User: The target is a bacterial YokE-like PH domain-containing protein, possibly just one domain of it, and the binder is an antibody Fv.

Target sequence: MKLTEKKKEEWEKLLRDTALIGPIDTIQEHTQGDLWEFGSQTRGNYFFSTEKFVFVGGLGGLTNFSVPYKNIKELKLCNIGGLIPIIPTGIKVTYTDENGKSVKKKCSVMKRKDWLAYLQEKSGIS

Starting design: VH: QVQLVQSGAELKKPGSSVKVSCKASGYTSTLFLINWVKQAPGQGLEWIGRIGLESGGTHYNQDFKDKATLTVDKSTNTAYMELSSLRSEDTAVYYCARMDDGDLADWGQGTLVTVSS VL: DIQMTQSPSTLSASVGDRVTITCKASENIFTELSWYQQKPGKAPKLLIYGANKLQTGVPSRFSGSGSGTDFTLTISSLQPDDFATYYCGQDETAPWTFGQGTKVEVK

In silico complex, binder last:
Amino acid sequence: MKLTEKKKEEWEKLLRDTALIGPIDTIQEHTQGDLWEFGSQTRGNYFFSTEKFVFVGGLGGLTNFSVPYKNIKELKLCNIGGLIPIIPTGIKVTYTDENGKSVKKKCSVMKRKDWLAYLQEKSGIS
Amino acid sequence: QVQLVQSGAELKKPGSSVKVSCKASGYTSTLFLINWVKQAPGQGLEWIGRIGLESGGTHYNQDFKDKATLTVDKSTNTAYMELSSLRSEDTAVYYCARMDDGDLADWGQGTLVTVSS
Amino acid sequence: DIQMTQSPSTLSASVGDRVTITCKASENIFTELSWYQQKPGKAPKLLIYGANKLQTGVPSRFSGSGSGTDFTLTISSLQPDDFATYYCGQDETAPWTFGQGTKVEVK
């Protein structure tokens, strides 16, 4: 779903004000989707800025993450679901956080293989 | 409806280069990925690589990294593939195809490149 | 790279026959397999994606099955329009790779 220029500017202000992207970074792409964390599923917005992959969702945008493309270490397709994951809509993103710790996020988006390709392009990971 | 229209057939001498175009129309997605596929005479299909029309970002099959160069012209919605240092084994039909969730859903009509002395 | 092996390479059949083509991947590709039809002088046409999902506009006599490494394309009742070469292709891991093709020809 395409953002209008007005919506894009509003989101960029929010992302900058909350330090999810840098002060001059801009949104390049956007899609709606879910963040699947063990035991829960949170609806939100994925943003692909010039430098970062970002999620904002849940009540008041309180469920969020932001990761520079250069910190992404692994990208794989995955299934989504509880104990028996059978829904093939996920991308598992593995990255190194600011403390050097490995973090994994299961991102559920429509047309996930296209977004996987975009992330591979931006991160340089095949 | 998505349409991909490729440039016409090329007859080239060994050692030269060729640039094949693929003009896209009828798409509504911001994420438009063009793949290139080689089919040598009487042979199967080989994936060369892909490029994003808006981003210009590329992903190459290692076997083609030194042979093919993918570029885009955003203003005309046209993807290009340049083949360098042409040899007889480069004689093939070259297709562009739009990626739709990993699948090659829409194909150009093909461009025959013939390399002959 | 993931190697895709089709069988048979060539298949002779008559209109009305049930045709089965198999495709084997050298490693697990889950359900990330597509089937393409190609007629002489034409570009390939996507028939089946996600191993078993029919592309829009494709006749229901075409079906796909399988997961993991073993996949099957079935034409329940072959029609004159179905004489063509069929390719499987995987998009689980780059580089994308295709089977060598199965030519379905008139008996």

Where is the site?

Expert: It centres on a helical stretch of the target from R112 to E121, with neighbouring loop and strand residues. All structures and outcomes here are model predictions, and none is an experimental result. HC and LC mark the binder's heavy and light chains, each numbered sequentially, and residues without a chain label are the target's.

User: What does HC L31->I do in CDR-H1?

Expert: The starting design has no reliable pose, so HC L31 has no contacts to assign. The mutant is predicted to bind about as well, and the start remains the running best. Changing the branching of this hydrophobic side chain leaves the pose unsettled.

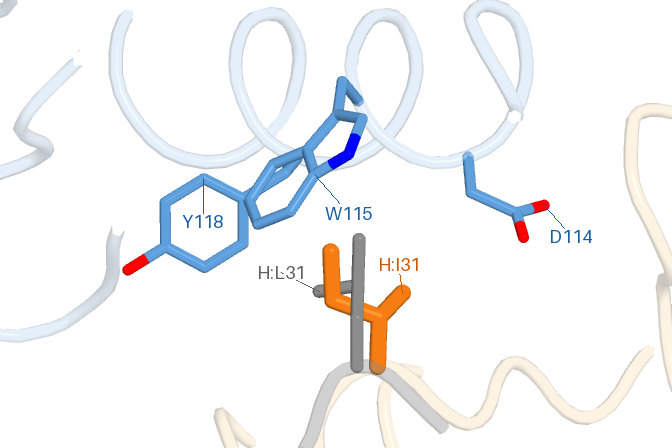
HC L31->I near target D114, W115 and Y118, with the old side chain gray, the new one orange and target residues blue. These views use one predicted model apiece and draw its polar contacts as dashes; the text counts only contacts that most of the models share.

User: And HC G102->T, in CDR-H3?

Expert: The glycine's contacts are likewise unknown. This substitution is expected to hurt. The pose stays uncertain, though threonine may restrict a backbone that needs glycine's freedom.

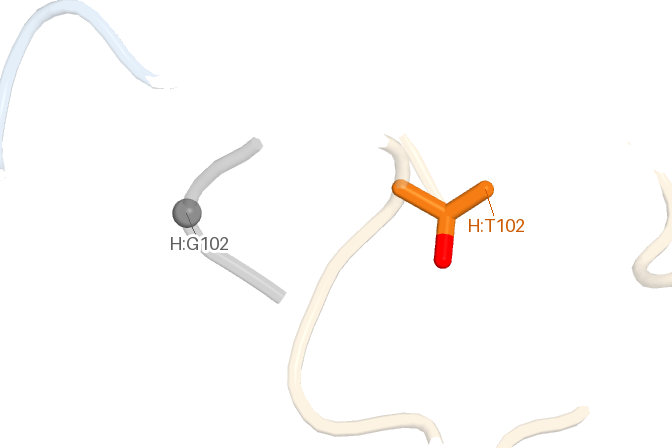
HC G102->T, with the old binder laid onto the new pose and no target residue close enough to draw.

User: How about HC G57->N, in CDR-H2?

Expert: This glycine has no dependable partners either, and the mutant is predicted to bind worse. It still finds no clear pose, so contacts cannot explain the loss.

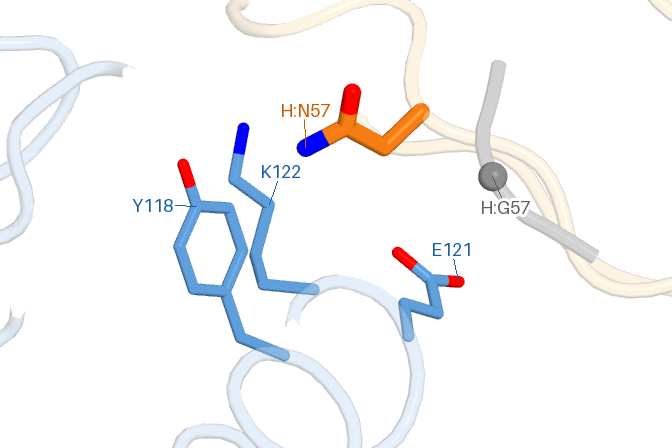
HC G57->N near target Y118, E121 and K122.

User: HC D101->E lengthens an acidic side chain in CDR-H3. What follows?

Expert: What the aspartate touches cannot yet be said. The change is expected to hurt, and the start remains the running best. With the glutamate's placement just as uncertain, the cause is unclear.

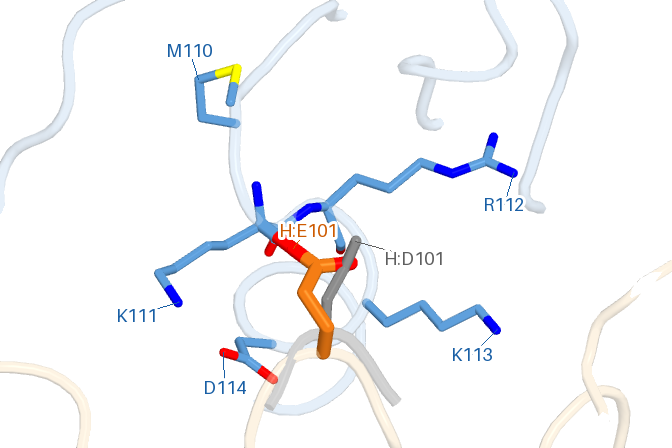
HC D101->E near target K111, R112, K113 and D114.

User: What about HC L33->Y, in CDR-H1?

Expert: The leucine has no established contacts. This mutant is predicted to bind far better and becomes the running best. A defined pose appears, with HC Y33 resting on A117 and hydrogen bonding to E121 and the backbone of Y118. Tyrosine probably suits the helix because its ring can cover the small alanine while its hydroxyl reaches polar groups that leucine cannot bond to.

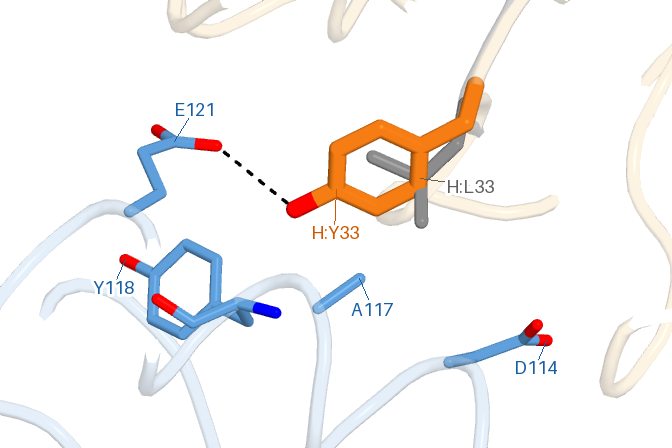
HC L33->Y with target D114, A117, Y118 and E121.

User: On that design, what does LC D91->N do in CDR-L3?

Expert: LC D91 lies against K113 and forms a salt bridge with it. Removing the charge is expected to help, and the substitution is carried forward. The asparagine still packs against K113, now with a hydrogen bond. Elsewhere, the backbone of HC G102 gains a hydrogen bond to D114, while HC L31 loses touch with E29. The binder already has several acidic residues in this region, so a neutral partner for the lysine may ease their repulsion.

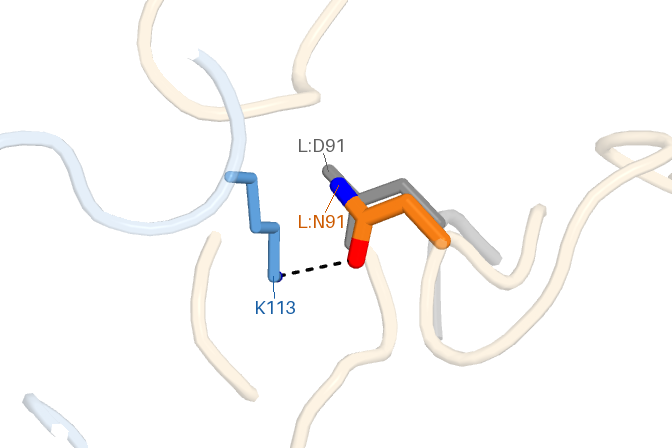
LC D91->N with target K113.

User: How does HC D101->E fare in this background?

Expert: Here HC D101 packs against K111 and hydrogen bonds to the backbones of R112 and K113. Its own backbone bonds to D114, despite their like charges. The mutant is predicted to bind much worse. Glutamate keeps those contacts and adds packing on K113, but the bond from HC G102 to D114 disappears. The extra carbon probably shifts the loop, since aspartate seems to be just the length needed to cap the start of the helix.

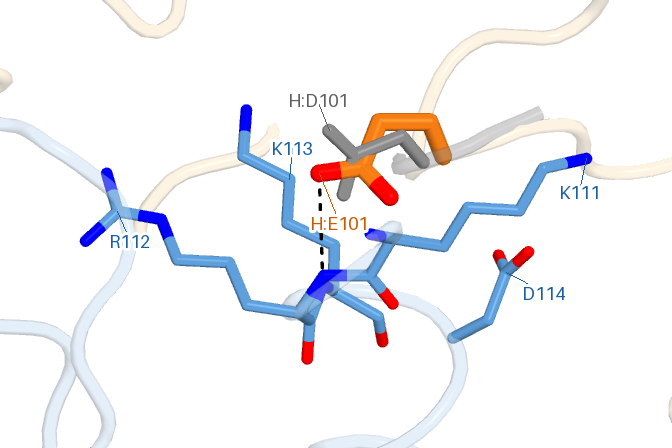
HC D101->E with target K111, R112, K113 and D114.

User: And the reverse kind of swap, LC E32->D in CDR-L1?

Expert: LC E32 forms salt bridges with R112 and K113 and packs against the lysine. Shortening it is expected to make no real difference, so the running best stands. Aspartate keeps both interactions with K113 but loses R112, while HC L31 regains E29. The bridge to R112 may be dispensable, or its loss may be offset.

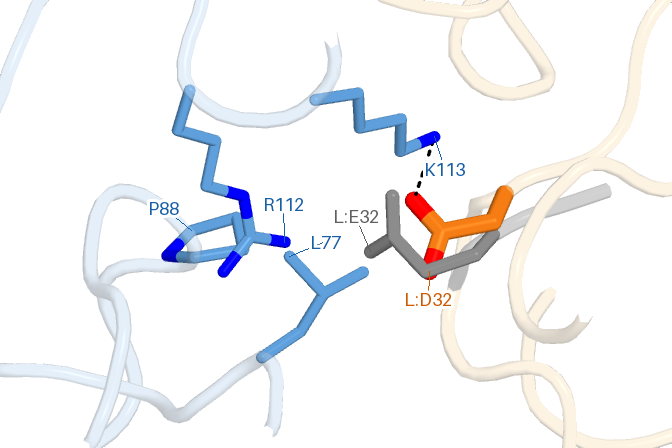
LC E32->D with target L77, P88, R112 and K113.

User: What happens with LC A94->I, in CDR-L3?

Expert: The alanine makes no lasting contact with the target. The mutant is predicted to bind better and takes over as the running best. Isoleucine reaches S126, the target's terminal residue, and HC H59 moves from S126 to Q120. HC T30 trades K2 for W115, and HC L31 picks up E29. The larger side chain probably fills space at the rim, though these wider shifts may share the credit.

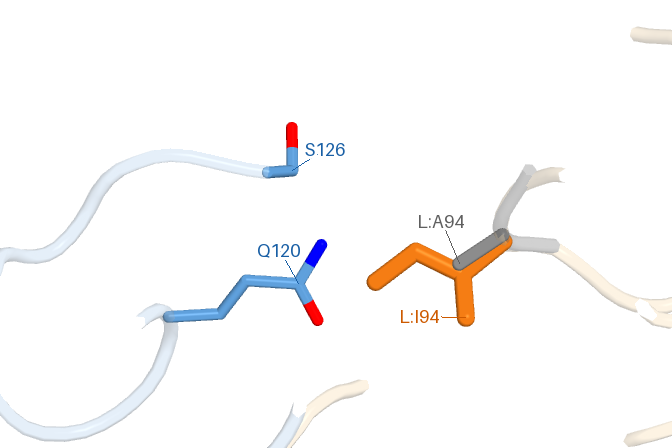
LC A94->I with target Q120 and S126.

User: What does HC G57->N do on this running best?

Expert: HC G57 only grazes E121. The substitution is expected to hurt badly. Asparagine packs against E121, but HC S55 loses its hydrogen bond to that glutamate. A side chain here may crowd the contact or reshape the loop, which would also fit the loss in the starting design.

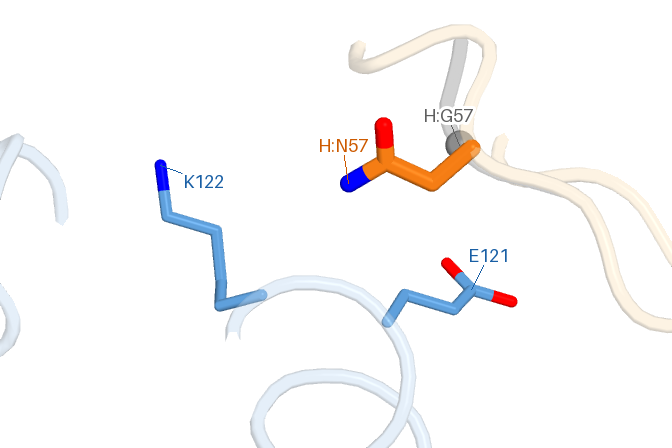
HC G57->N with target E121 and K122.

User: How about a larger ring, HC Y33->W?

Expert: The tyrosine sits on A117 and bonds to E121 and the backbone of Y118. With tryptophan, the design is predicted to bind worse. The new ring packs against A117, Y118 and E121 and bonds to the backbone of D114, but both of tyrosine's hydrogen bonds are gone. HC T30 also slips from W115 back to K2. Since leucine and tryptophan both fall short, the placement of the hydroxyl probably matters more than bulk.

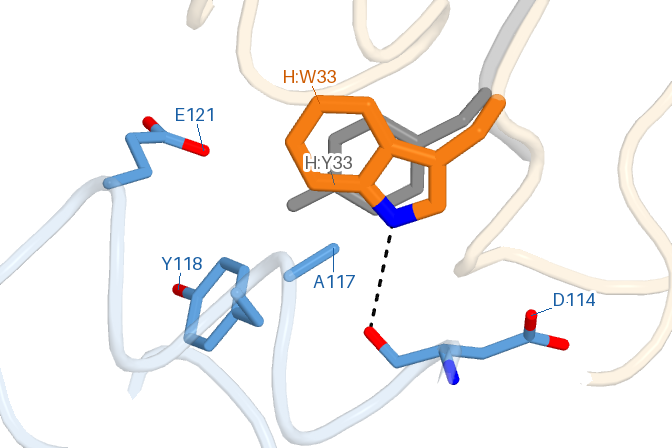
HC Y33->W with target D114, A117, Y118 and E121.

User: And HC R50->F, in CDR-H2?

Expert: HC R50 packs against A117 and hydrogen bonds to Q120. Replacing it is expected to hurt. Phenylalanine keeps A117 but cannot bond to Q120. Among other shifts, HC H59 bonds to the side chain of E121 instead of its backbone, and HC G102 loses D114. This position seems to need a polar tip as well as packing.

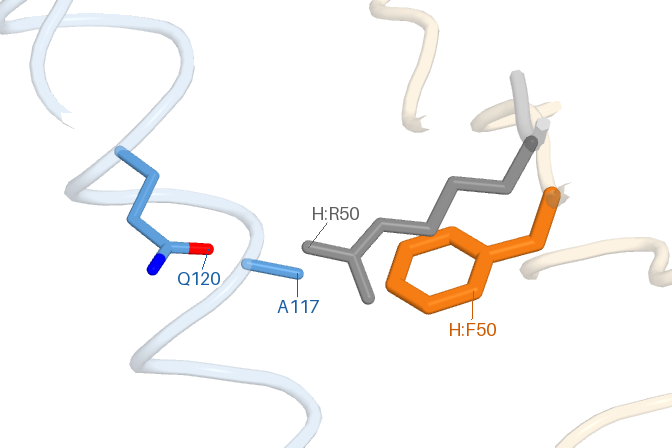
HC R50->F with target A117 and Q120.

User: What comes of HC G102->R?

Expert: The glycine bonds to D114 through its backbone. The mutant is predicted to bind far worse. Arginine finds no stable partner, HC M99 comes off D114, and HC D100 loses its salt bridge with K111. A new bridge from LC E92 to K76 does not make up for this. As threonine also does poorly, the loop probably needs glycine's small size or flexibility.

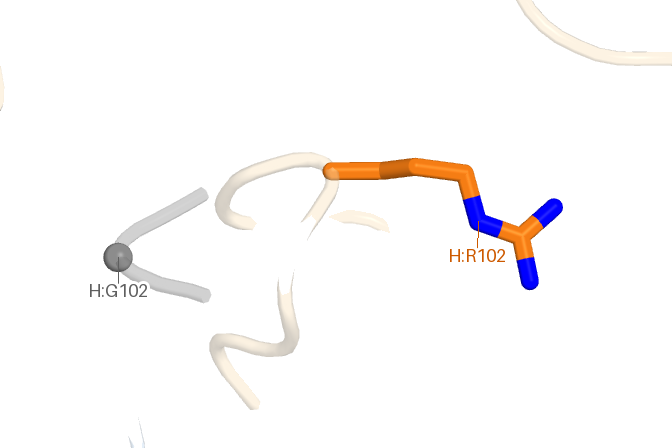
HC G102->R, with the old binder laid onto the new pose and no target residue close enough to draw.

User: What about an aromatic next door, HC D101->Y?

Expert: The aspartate contacts the whole run from K111 to D114, largely through hydrogen bonds involving backbone. This change is expected to hurt severely. The mutant no longer settles into a reliable pose. A bulky ring presumably cannot cap the helix as a short carboxylate does, in keeping with the poor showing of the longer glutamate.

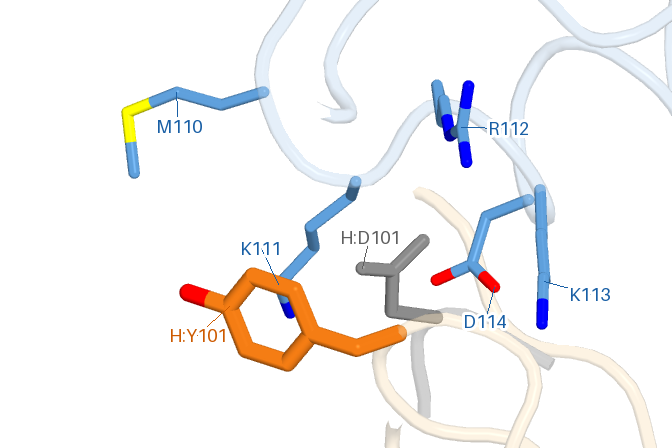
HC D101->Y near target K111, R112, K113 and D114.

User: How does LC N91->G fare?

Expert: LC N91 packs against K113 and hydrogen bonds to it. Without that side chain, the design is predicted to bind worse. Glycine makes no steady contact, and HC T30 loses W115, although HC Y33 gains packing on Y118. Taken with the aspartate result, this suggests that K113 is best met here by a polar but uncharged side chain.

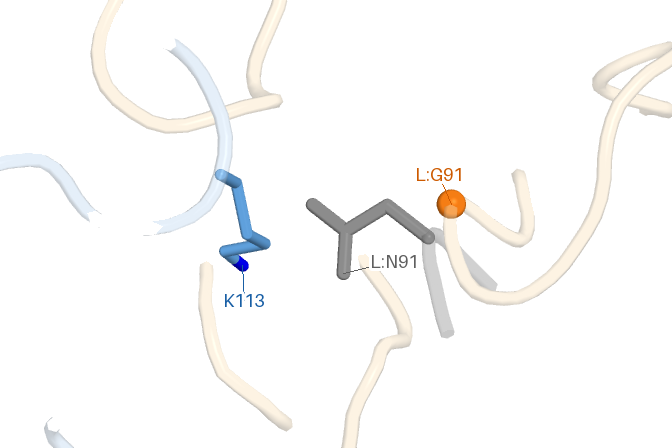
LC N91->G with target K113.

User: And LC E32->D, now that LC I94 is present?

Expert: The glutamate still bridges to R112 and K113 and packs against the lysine. Predicted binding is again about the same, so LC E32 stays. Aspartate holds only K113, and this time nothing is gained elsewhere, which supports the idea that the R112 bridge adds little.

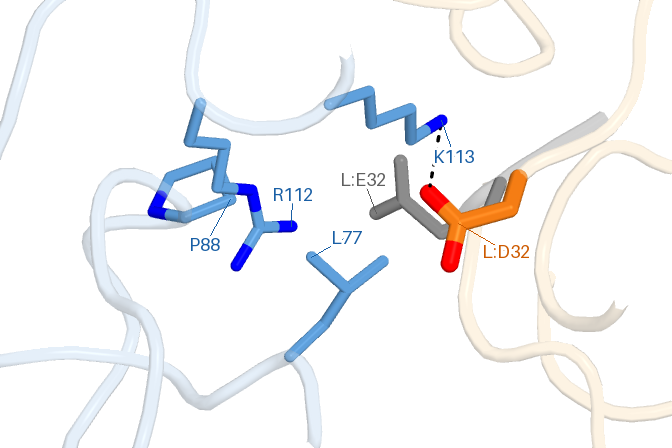
LC E32->D with target L77, P88, R112 and K113.

User: What does HC L31->E do?

Expert: The leucine now nestles among E29, D114, W115 and Y118. A glutamate there is expected to hurt greatly. The pose becomes unreliable, probably because a negative charge would sit against two aromatic rings and between two acidic residues. The earlier isoleucine kept the hydrophobic character, though without a settled pose it says little about fit.

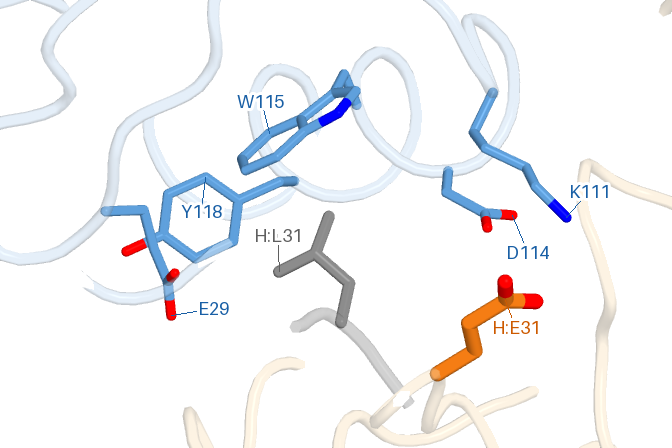
HC L31->E laid onto the earlier design's pose, with target E29, K111, D114, W115 and Y118.

User: Which design comes out best overall?

Expert: It is the one carrying HC L33->Y, LC D91->N and LC A94->I. It is predicted to bind far better than the start, with moderate confidence in the modelled interface.

Final design: VH: QVQLVQSGAELKKPGSSVKVSCKASGYTSTLFYINWVKQAPGQGLEWIGRIGLESGGTHYNQDFKDKATLTVDKSTNTAYMELSSLRSEDTAVYYCARMDDGDLADWGQGTLVTVSS VL: DIQMTQSPSTLSASVGDRVTITCKASENIFTELSWYQQKPGKAPKLLIYGANKLQTGVPSRFSGSGSGTDFTLTISSLQPDDFATYYCGQNETIPWTFGQGTKVEVK

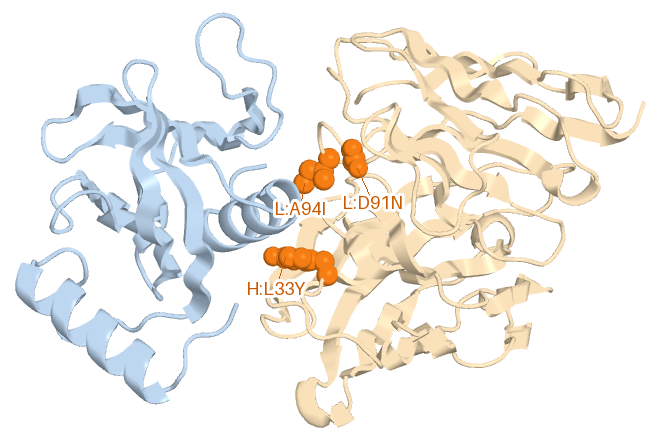
The whole final complex, with the target pale blue, the binder pale orange and the side chains that differ from the start as orange spheres.

User: So what does this target want from a binder?

Expert: The predictions favor a binder that follows the helix with well-placed hydrogen bonds. At its start, they favor a short aspartate at HC 101 against the backbone of R112 and K113, with glycine at HC 102 bonding to D114. K113 is best served by a neutral amide at LC 91 and an acid of either length at LC 32.

Farther along, they favor tyrosine at HC 33, covering A117 and bonding to E121, and arginine at HC 50, reaching Q120. Hydrophobic side chains suit HC 31, against W115 and Y118, and LC 94, beside S126. Contacts from HC E54 to K2 and HC D100 to K111 add modelled salt bridges, but no substitution tests them directly.

The changes to avoid, on these predictions, are adding side chains at HC 57 or HC 102, enlarging HC 101, putting an acid at HC 31, and giving up the hydrogen-bonding groups of HC Y33, HC R50 or LC N91.